# Side-chain swaps in a minibinder against a bacterial DUF2958 protein

The target is a bacterial DUF2958 domain-containing protein.

Target sequence: MELLTRDLELALPPIHSDAVVAQVKFFTPWTQWTWYAAEASAELADGSEVSLQDPRAEDRVDVIFFGLVYGLEKEYGYWRLSELTEIRGPVGLRIERDLYFTPTPLEECKDPTRLHS

Starting minibinder: GPYDEPDGEAERRFARFLEGLERRGVDPELLRAAREAYKAYRRIVRRLFREAGSLSPEERRALLEEARRLYRPFMRVNLAELKVMAQ

The two are predicted to dock like this:
């Protein structure tokens, strides 16, 4: 499954944009870990960061996200695309993008433990 | 809220979590770094959630930038846990 689509590259403003809307939800299918991303930037080989809409983003070595993480705790956090894509679950499961997720204010993003009771 | 738990209880829960990872062979330097960062990180993120409406954009950005520096070992421990749970 493709975690970062072209449509998301157009929708995600860069890190430090003060965005308040999550544009994408990632999750583990074998746990309740969930990532709601509101911002993203392309990380370049020289360590600089540019918006995903910048032409230089084609030469990125990674993508850094910012948003709301439901993991061990509920927290604002940063993570890299590569960190999600390298994780493997039982029987070869991978972290997935929620195909039914629509842009949602961060304050309204659901606690996954409330969804599964 | 998720940060209403008293600090002592949160710190003991985090310590038990790290002890579990240590027993499963996670790098002890990573666990030490996460332990050292936990109190400061928890304070910053708690302020971001509880005081969001009263923070200026400049204050919010400064807190997020400090959190970004402290979050790296914490995120790496979280990812290490996911890898251990997969096996």
């Amino acid at each position: 499954m493709e975690l970062l689509t072209r449509d998301l590259e157009l929708a995600l403003p860069p890190i430090h944009s003060d965005a308040v809307v999550a544009q994408v939800k990632f999750f583990t299918p074998w746990t309740q870990w969930t990532w709601y991303a509101a911002e993203a930037s392309a990380e370049l080989a020289d360590g600089s960061e540019v918006s995903l809409q910048d032409p230089r983003a084609e030469d990125r070595v990674d993508v850094i996200f910012f948003g709301l993480v439901y993991g061990l705790e509920k927290e604002y956090g940063y993570w890299r695309l590569s960190e999600l894509t390298e994780i493997r679950g039982p029987v070869g499961l991978r972290i997935e993008r929620d195909l039914y997720f629509t842009p949602t204010p961060l304050e309204e993003c659901k606690d996954p433990t409330r969804l599964h009771s | 809220g998720p940060y209403d738990e008293p600090d002592g209880e949160a710190e003991r829960r985090f310590a038990r979590f790290l002890e579990g990872l240590e027993r499963r062979g996670v790098d002890p330097e990573l666990l030490r770094a996460a332990r050292e960062a936990y109190k400061a990180y928890r304070r910053i993120v708690r302020r971001l959630f509880r005081e969001a409406g009263s923070l200026s954009p400049e204050e919010r950005r400064a807190l997020l930038e400090e959190a970004r520096r402290l979050y790296r070992p914490f995120m790496r421990v979280n990812l290490a846990e996911l890898k251990v749970m997969a096996q």

All structures and binding effects here are computed predictions, not laboratory measurements.

## 1. Y3H

Binder Tyr3, in the N-terminal loop, only grazes target Glu73, Lys74 and Glu75. Histidine leaves predicted binding essentially unchanged. This variant cannot be placed reliably, so its contacts offer no explanation, and the starting sequence remains the working design.

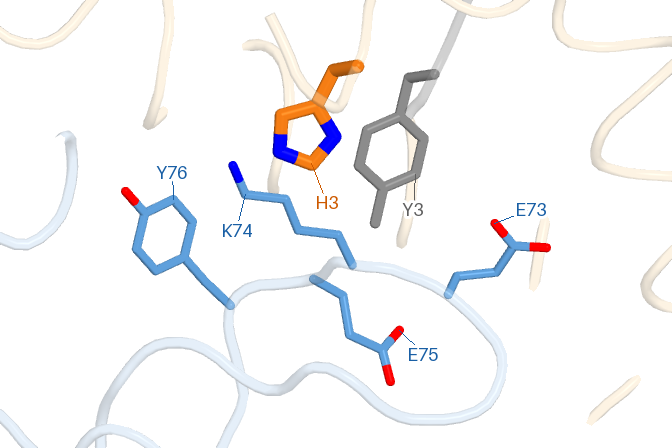
Y3H beside target Glu73, Lys74, Glu75 and Tyr76, with the old side chain gray, the new one orange and target residues blue. The close-ups each come from a single predicted structure, whose polar contacts are dashed; the description keeps to bonds found in a majority of the models.

## 2. K83A

In binder helix 3, Lys83 forms a salt bridge with target Glu86 and rests against Ile87. Predicted binding is about the same with alanine, which retains only a faint contact with Ile87. The salt bridge seems dispensable, but the swap is not kept.

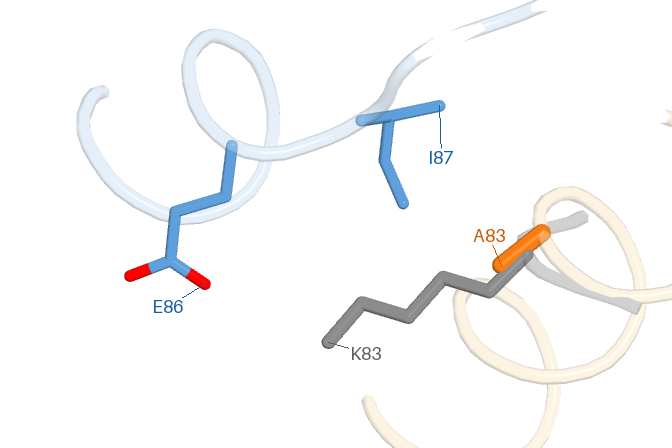
K83A with target Glu86 and Ile87.

## 3. Y41H

Tyr41, in binder helix 2, hydrogen-bonds to the backbone of target Tyr76. Histidine is expected to help, and it enters the working design.

His41 bonds to target Glu75 instead. Contacts also shift elsewhere: binder Asn78 gains a hydrogen bond to the target's Leu72 backbone, while binder Arg60 loses its salt bridge with target Asp18. The smaller polar ring may let the whole interface settle differently.

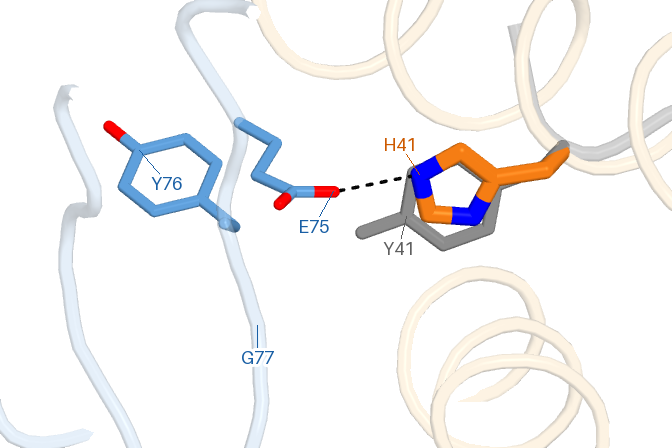
Y41H with target Glu75, Tyr76 and Gly77.

## 4. L82K

Binder Leu82, in helix 3, nestles against target Thr28, Trp33 and Trp35. With lysine, predicted binding is sharply reduced, so leucine stays. No dependable bound arrangement emerges, but the likely problem is the cost of burying a charge against a largely aromatic patch.

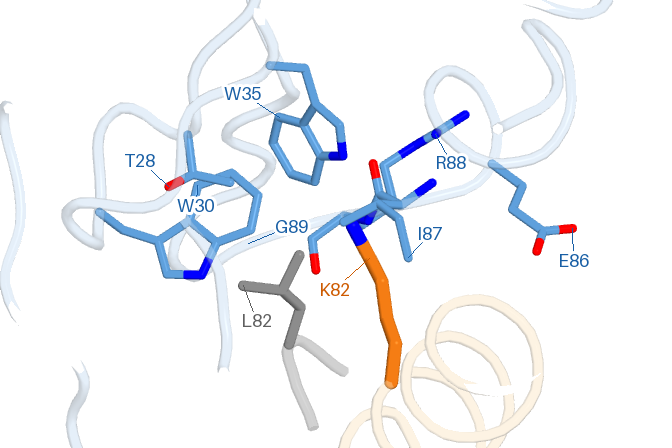
L82K overlaid on the earlier design's pose, with target residues including Thr28, Trp30, Trp35 and Ile87.

## 5. V45F

Val45, in binder helix 2, touches target Glu75. Phenylalanine greatly improves predicted binding and is carried forward.

Its ring reaches target Phe66 and Tyr76, and the binder's N-terminal loop gains contacts with Glu75 and Tyr76. Burying aromatic surfaces together probably outweighs the loss of hydrogen bonds from binder Tyr38 and His41 to target Glu73 and Glu75, respectively.

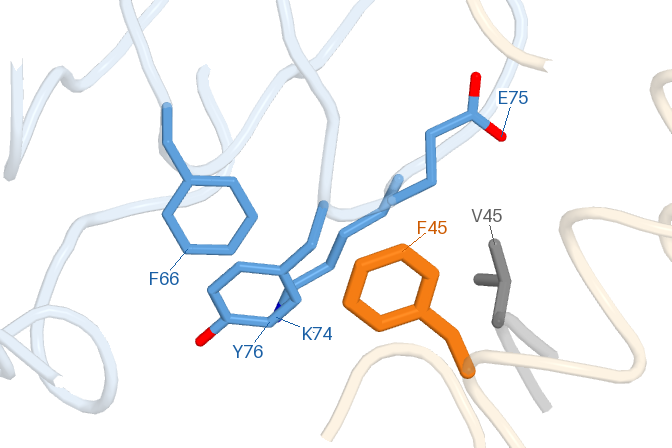
V45F with target Phe66, Lys74, Glu75 and Tyr76.

## 6. Y38S

Binder Tyr38, in helix 2, now lies against target Glu75 and hydrogen-bonds to it. Serine is expected to hurt badly and is dropped. It makes no lasting target contact, and binder Arg42 loses its bond to the target's Lys74 backbone. Although serine keeps a hydroxyl, it is probably too short to span the gap.

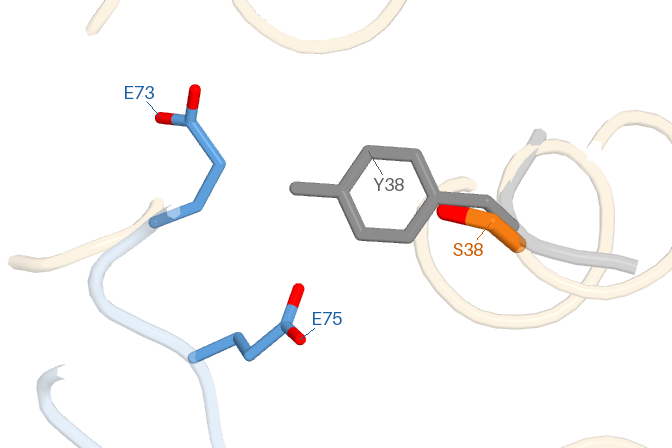
Y38S with target Glu73 and Glu75.

## 7. A86L

Near the end of binder helix 3, Ala86 sits against target Gly89. Leucine reduces predicted binding, so alanine remains. The larger residue touches target Arg88, Gly89 and Pro90, but binder Lys83 loses contact with target Ile87. Extra bulk may wedge the helix away from this loop.

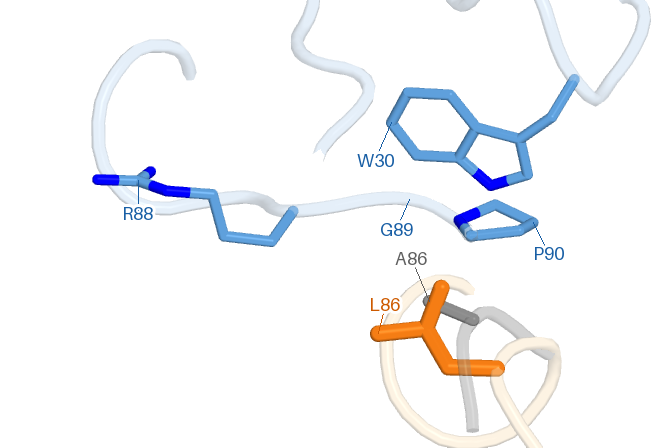
A86L with target Trp30, Arg88, Gly89 and Pro90.

## 8. F17K

Phe17, in binder helix 1, leans on target Leu72. Predicted binding improves with lysine, which joins the working design.

Lys17 still touches Leu72, while adding a hydrogen bond to its backbone and a salt bridge with target Glu73. Lysine plausibly suits this loop because its hydrocarbon stem covers the leucine while its charged tip finds oxygen partners.

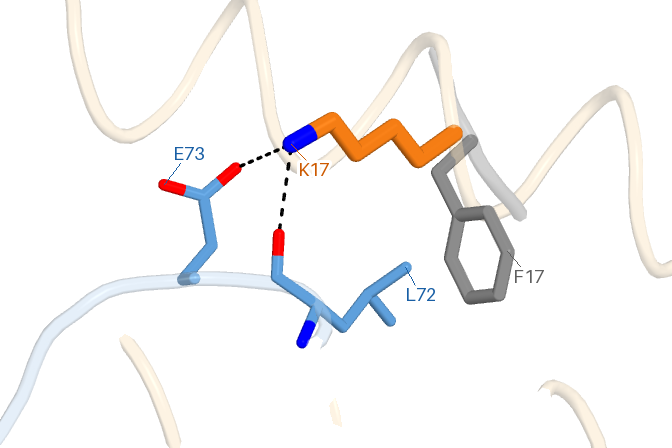
F17K with target Leu72 and Glu73.

## 9. E65P

Binder Glu65, in helix 3, contacts target His16. Proline makes no real difference to predicted binding and is not adopted. It only brushes His16, and contacts gained and lost elsewhere may offset each other. Proline usually strains a helix, but no net penalty appears here.

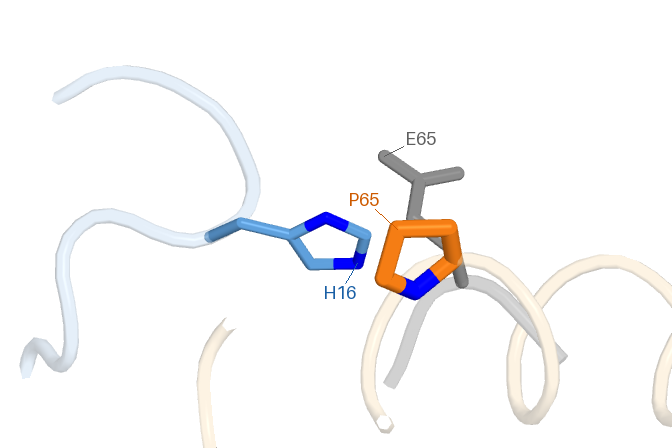
E65P with target His16.

## 10. K83Y

In the working design, Lys83 rests against target Ile87. Swapping in tyrosine is expected to hurt, so lysine stays.

Tyr83 keeps that contact and bonds to the target's Glu86 backbone, but binder Pro2, Tyr3 and Tyr71 lose interactions with target Glu75. Since alanine is tolerated in the earlier variant, the bulky ring is a likelier cause than the missing charge.

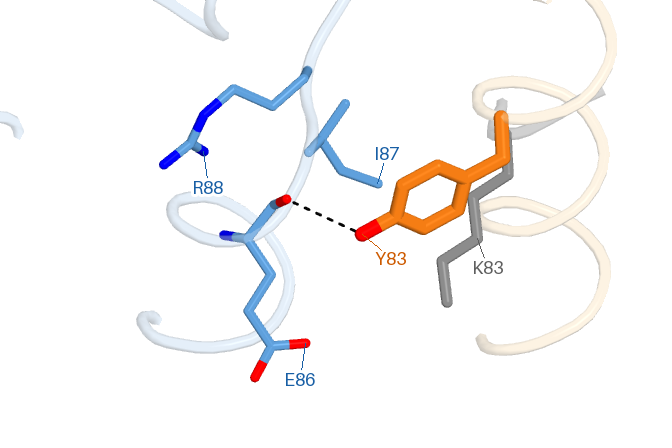
K83Y with target Glu86, Ile87 and Arg88.

## 11. E65D

This swap shortens binder Glu65, which touches target His16, while preserving its charge. Predicted binding is effectively unchanged, and glutamate is retained. Asp65 hydrogen-bonds to His16, but together with the proline result, this suggests that little depends on the contact.

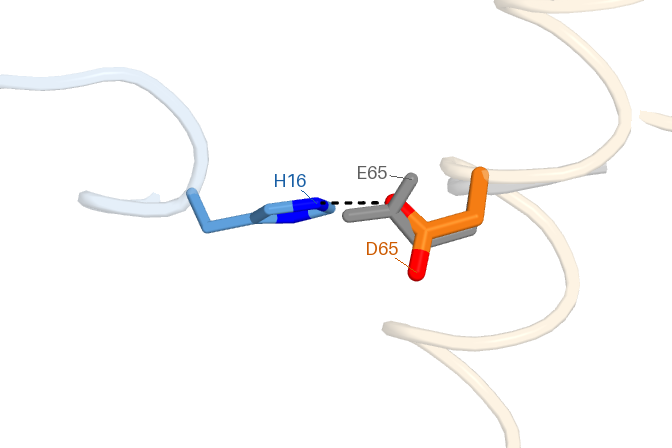
E65D with target His16.

## 12. H41D

Binder His41 now lies against target Glu75 and bonds to the Tyr76 backbone. Aspartate reduces predicted binding severely and is rejected. The variant's placement is too uncertain to assign contacts, though repulsion between the new carboxylate and Glu75 is a reasonable guess.

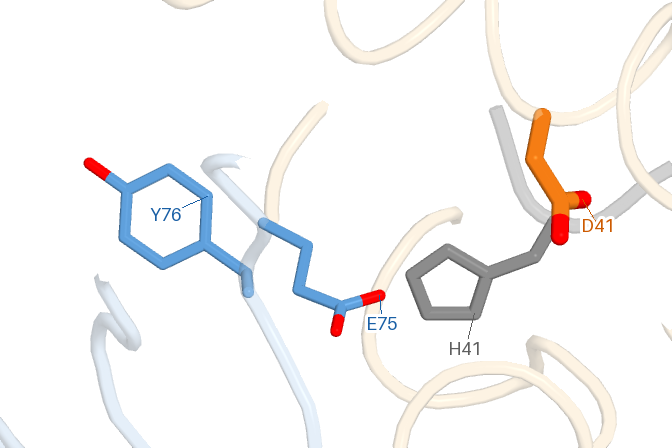
H41D with target Glu75 and Tyr76.

## 13. R72H

Arg72, in binder helix 3, sits near another positive charge, target Arg80. With histidine, predicted binding is reduced, and the swap is discarded.

His72 hardly reaches Arg80, while binder Pro2 and Tyr71 lose interactions around target Glu75. Any relief from repulsion may be outweighed by those distant losses, which the local contacts do not explain.

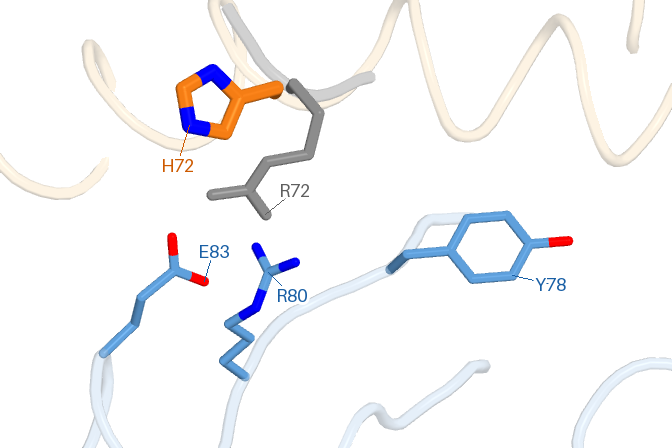
R72H with target Tyr78, Arg80 and Glu83.

## 14. Y38R

At this stage, binder Tyr38 contacts target Glu73. Arginine leaves predicted binding about level, so tyrosine stays. Arg38 preserves the contact and adds a salt bridge with Glu73. Set beside serine, this suggests that reaching the acidic patch matters more than having a ring or a charge.

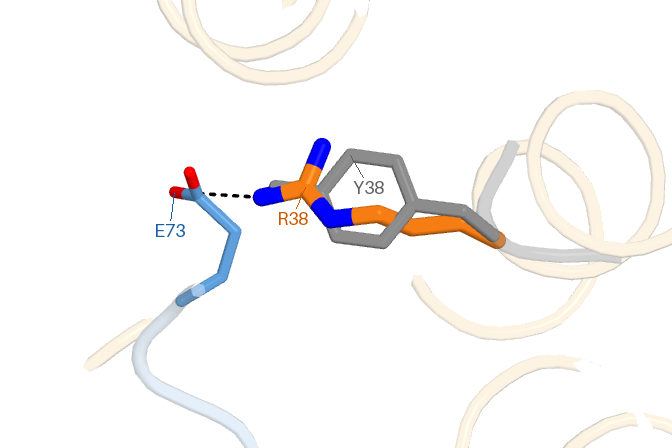
Y38R with target Glu73.

## 15. F74I

Phe74, in binder helix 3, presses against target Glu73 and Glu75. Isoleucine is expected to help and is taken into the working design.

Ile74 only skims Glu75, and binder Arg13 gains contact with Glu73. Removing a large nonpolar ring may give the carboxylates more room for water or polar partners. That reading is tentative, since like charges also draw close elsewhere.

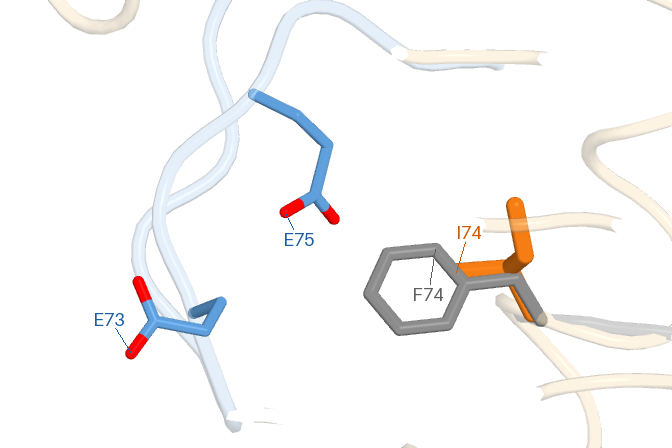
F74I with target Glu73 and Glu75.

## 16. R72M

Binder Arg72, still near target Arg80, now also forms a salt bridge with target Glu83. Predicted binding is practically unchanged with methionine, which is not kept. Met72 has no persistent target contact, so losing both an attraction and a repulsion may roughly cancel out.

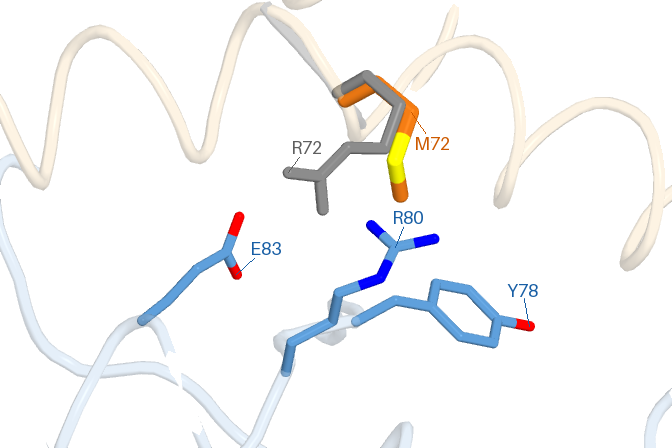
R72M with target Tyr78, Arg80 and Glu83.

## What this target wants from a binder

The best design carries F17K, Y41H, V45F and F74I. Its predicted binding is greatly improved over the start, and its interface is modelled with confidence.

Final sequence: GPYDEPDGEAERRFARKLEGLERRGVDPELLRAAREAYKAHRRIFRRLFREAGSLSPEERRALLEEARRLYRPIMRVNLAELKVMAQ

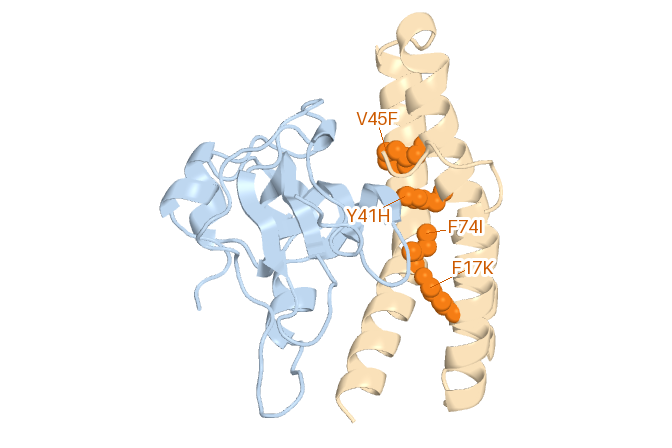
The final complex, with the target pale blue, the binder pale orange and side chains that differ from the start as orange spheres.

Along the target stretch from Leu72 to Tyr76, the predictions favor polar side chains with enough reach: lysine at binder position 17, histidine at 41, and tyrosine or arginine at 38. At nearby binder position 74, they prefer isoleucine to phenylalanine.

They also favor nonpolar anchors on the aromatic patches, with binder Phe45 against target Phe66 and Tyr76, and binder Leu82 against target Trp33 and Trp35. Binder position 65 tolerates both replacements tried.

The swaps predicted to cost most put aspartate at binder position 41, serine at 38 or lysine at 82. Added bulk at 83 or 86 and histidine at 72 are also disfavored. An extra hydrogen bond or salt bridge does not reliably improve predicted binding, so weigh each against what changes across the rest of the interface.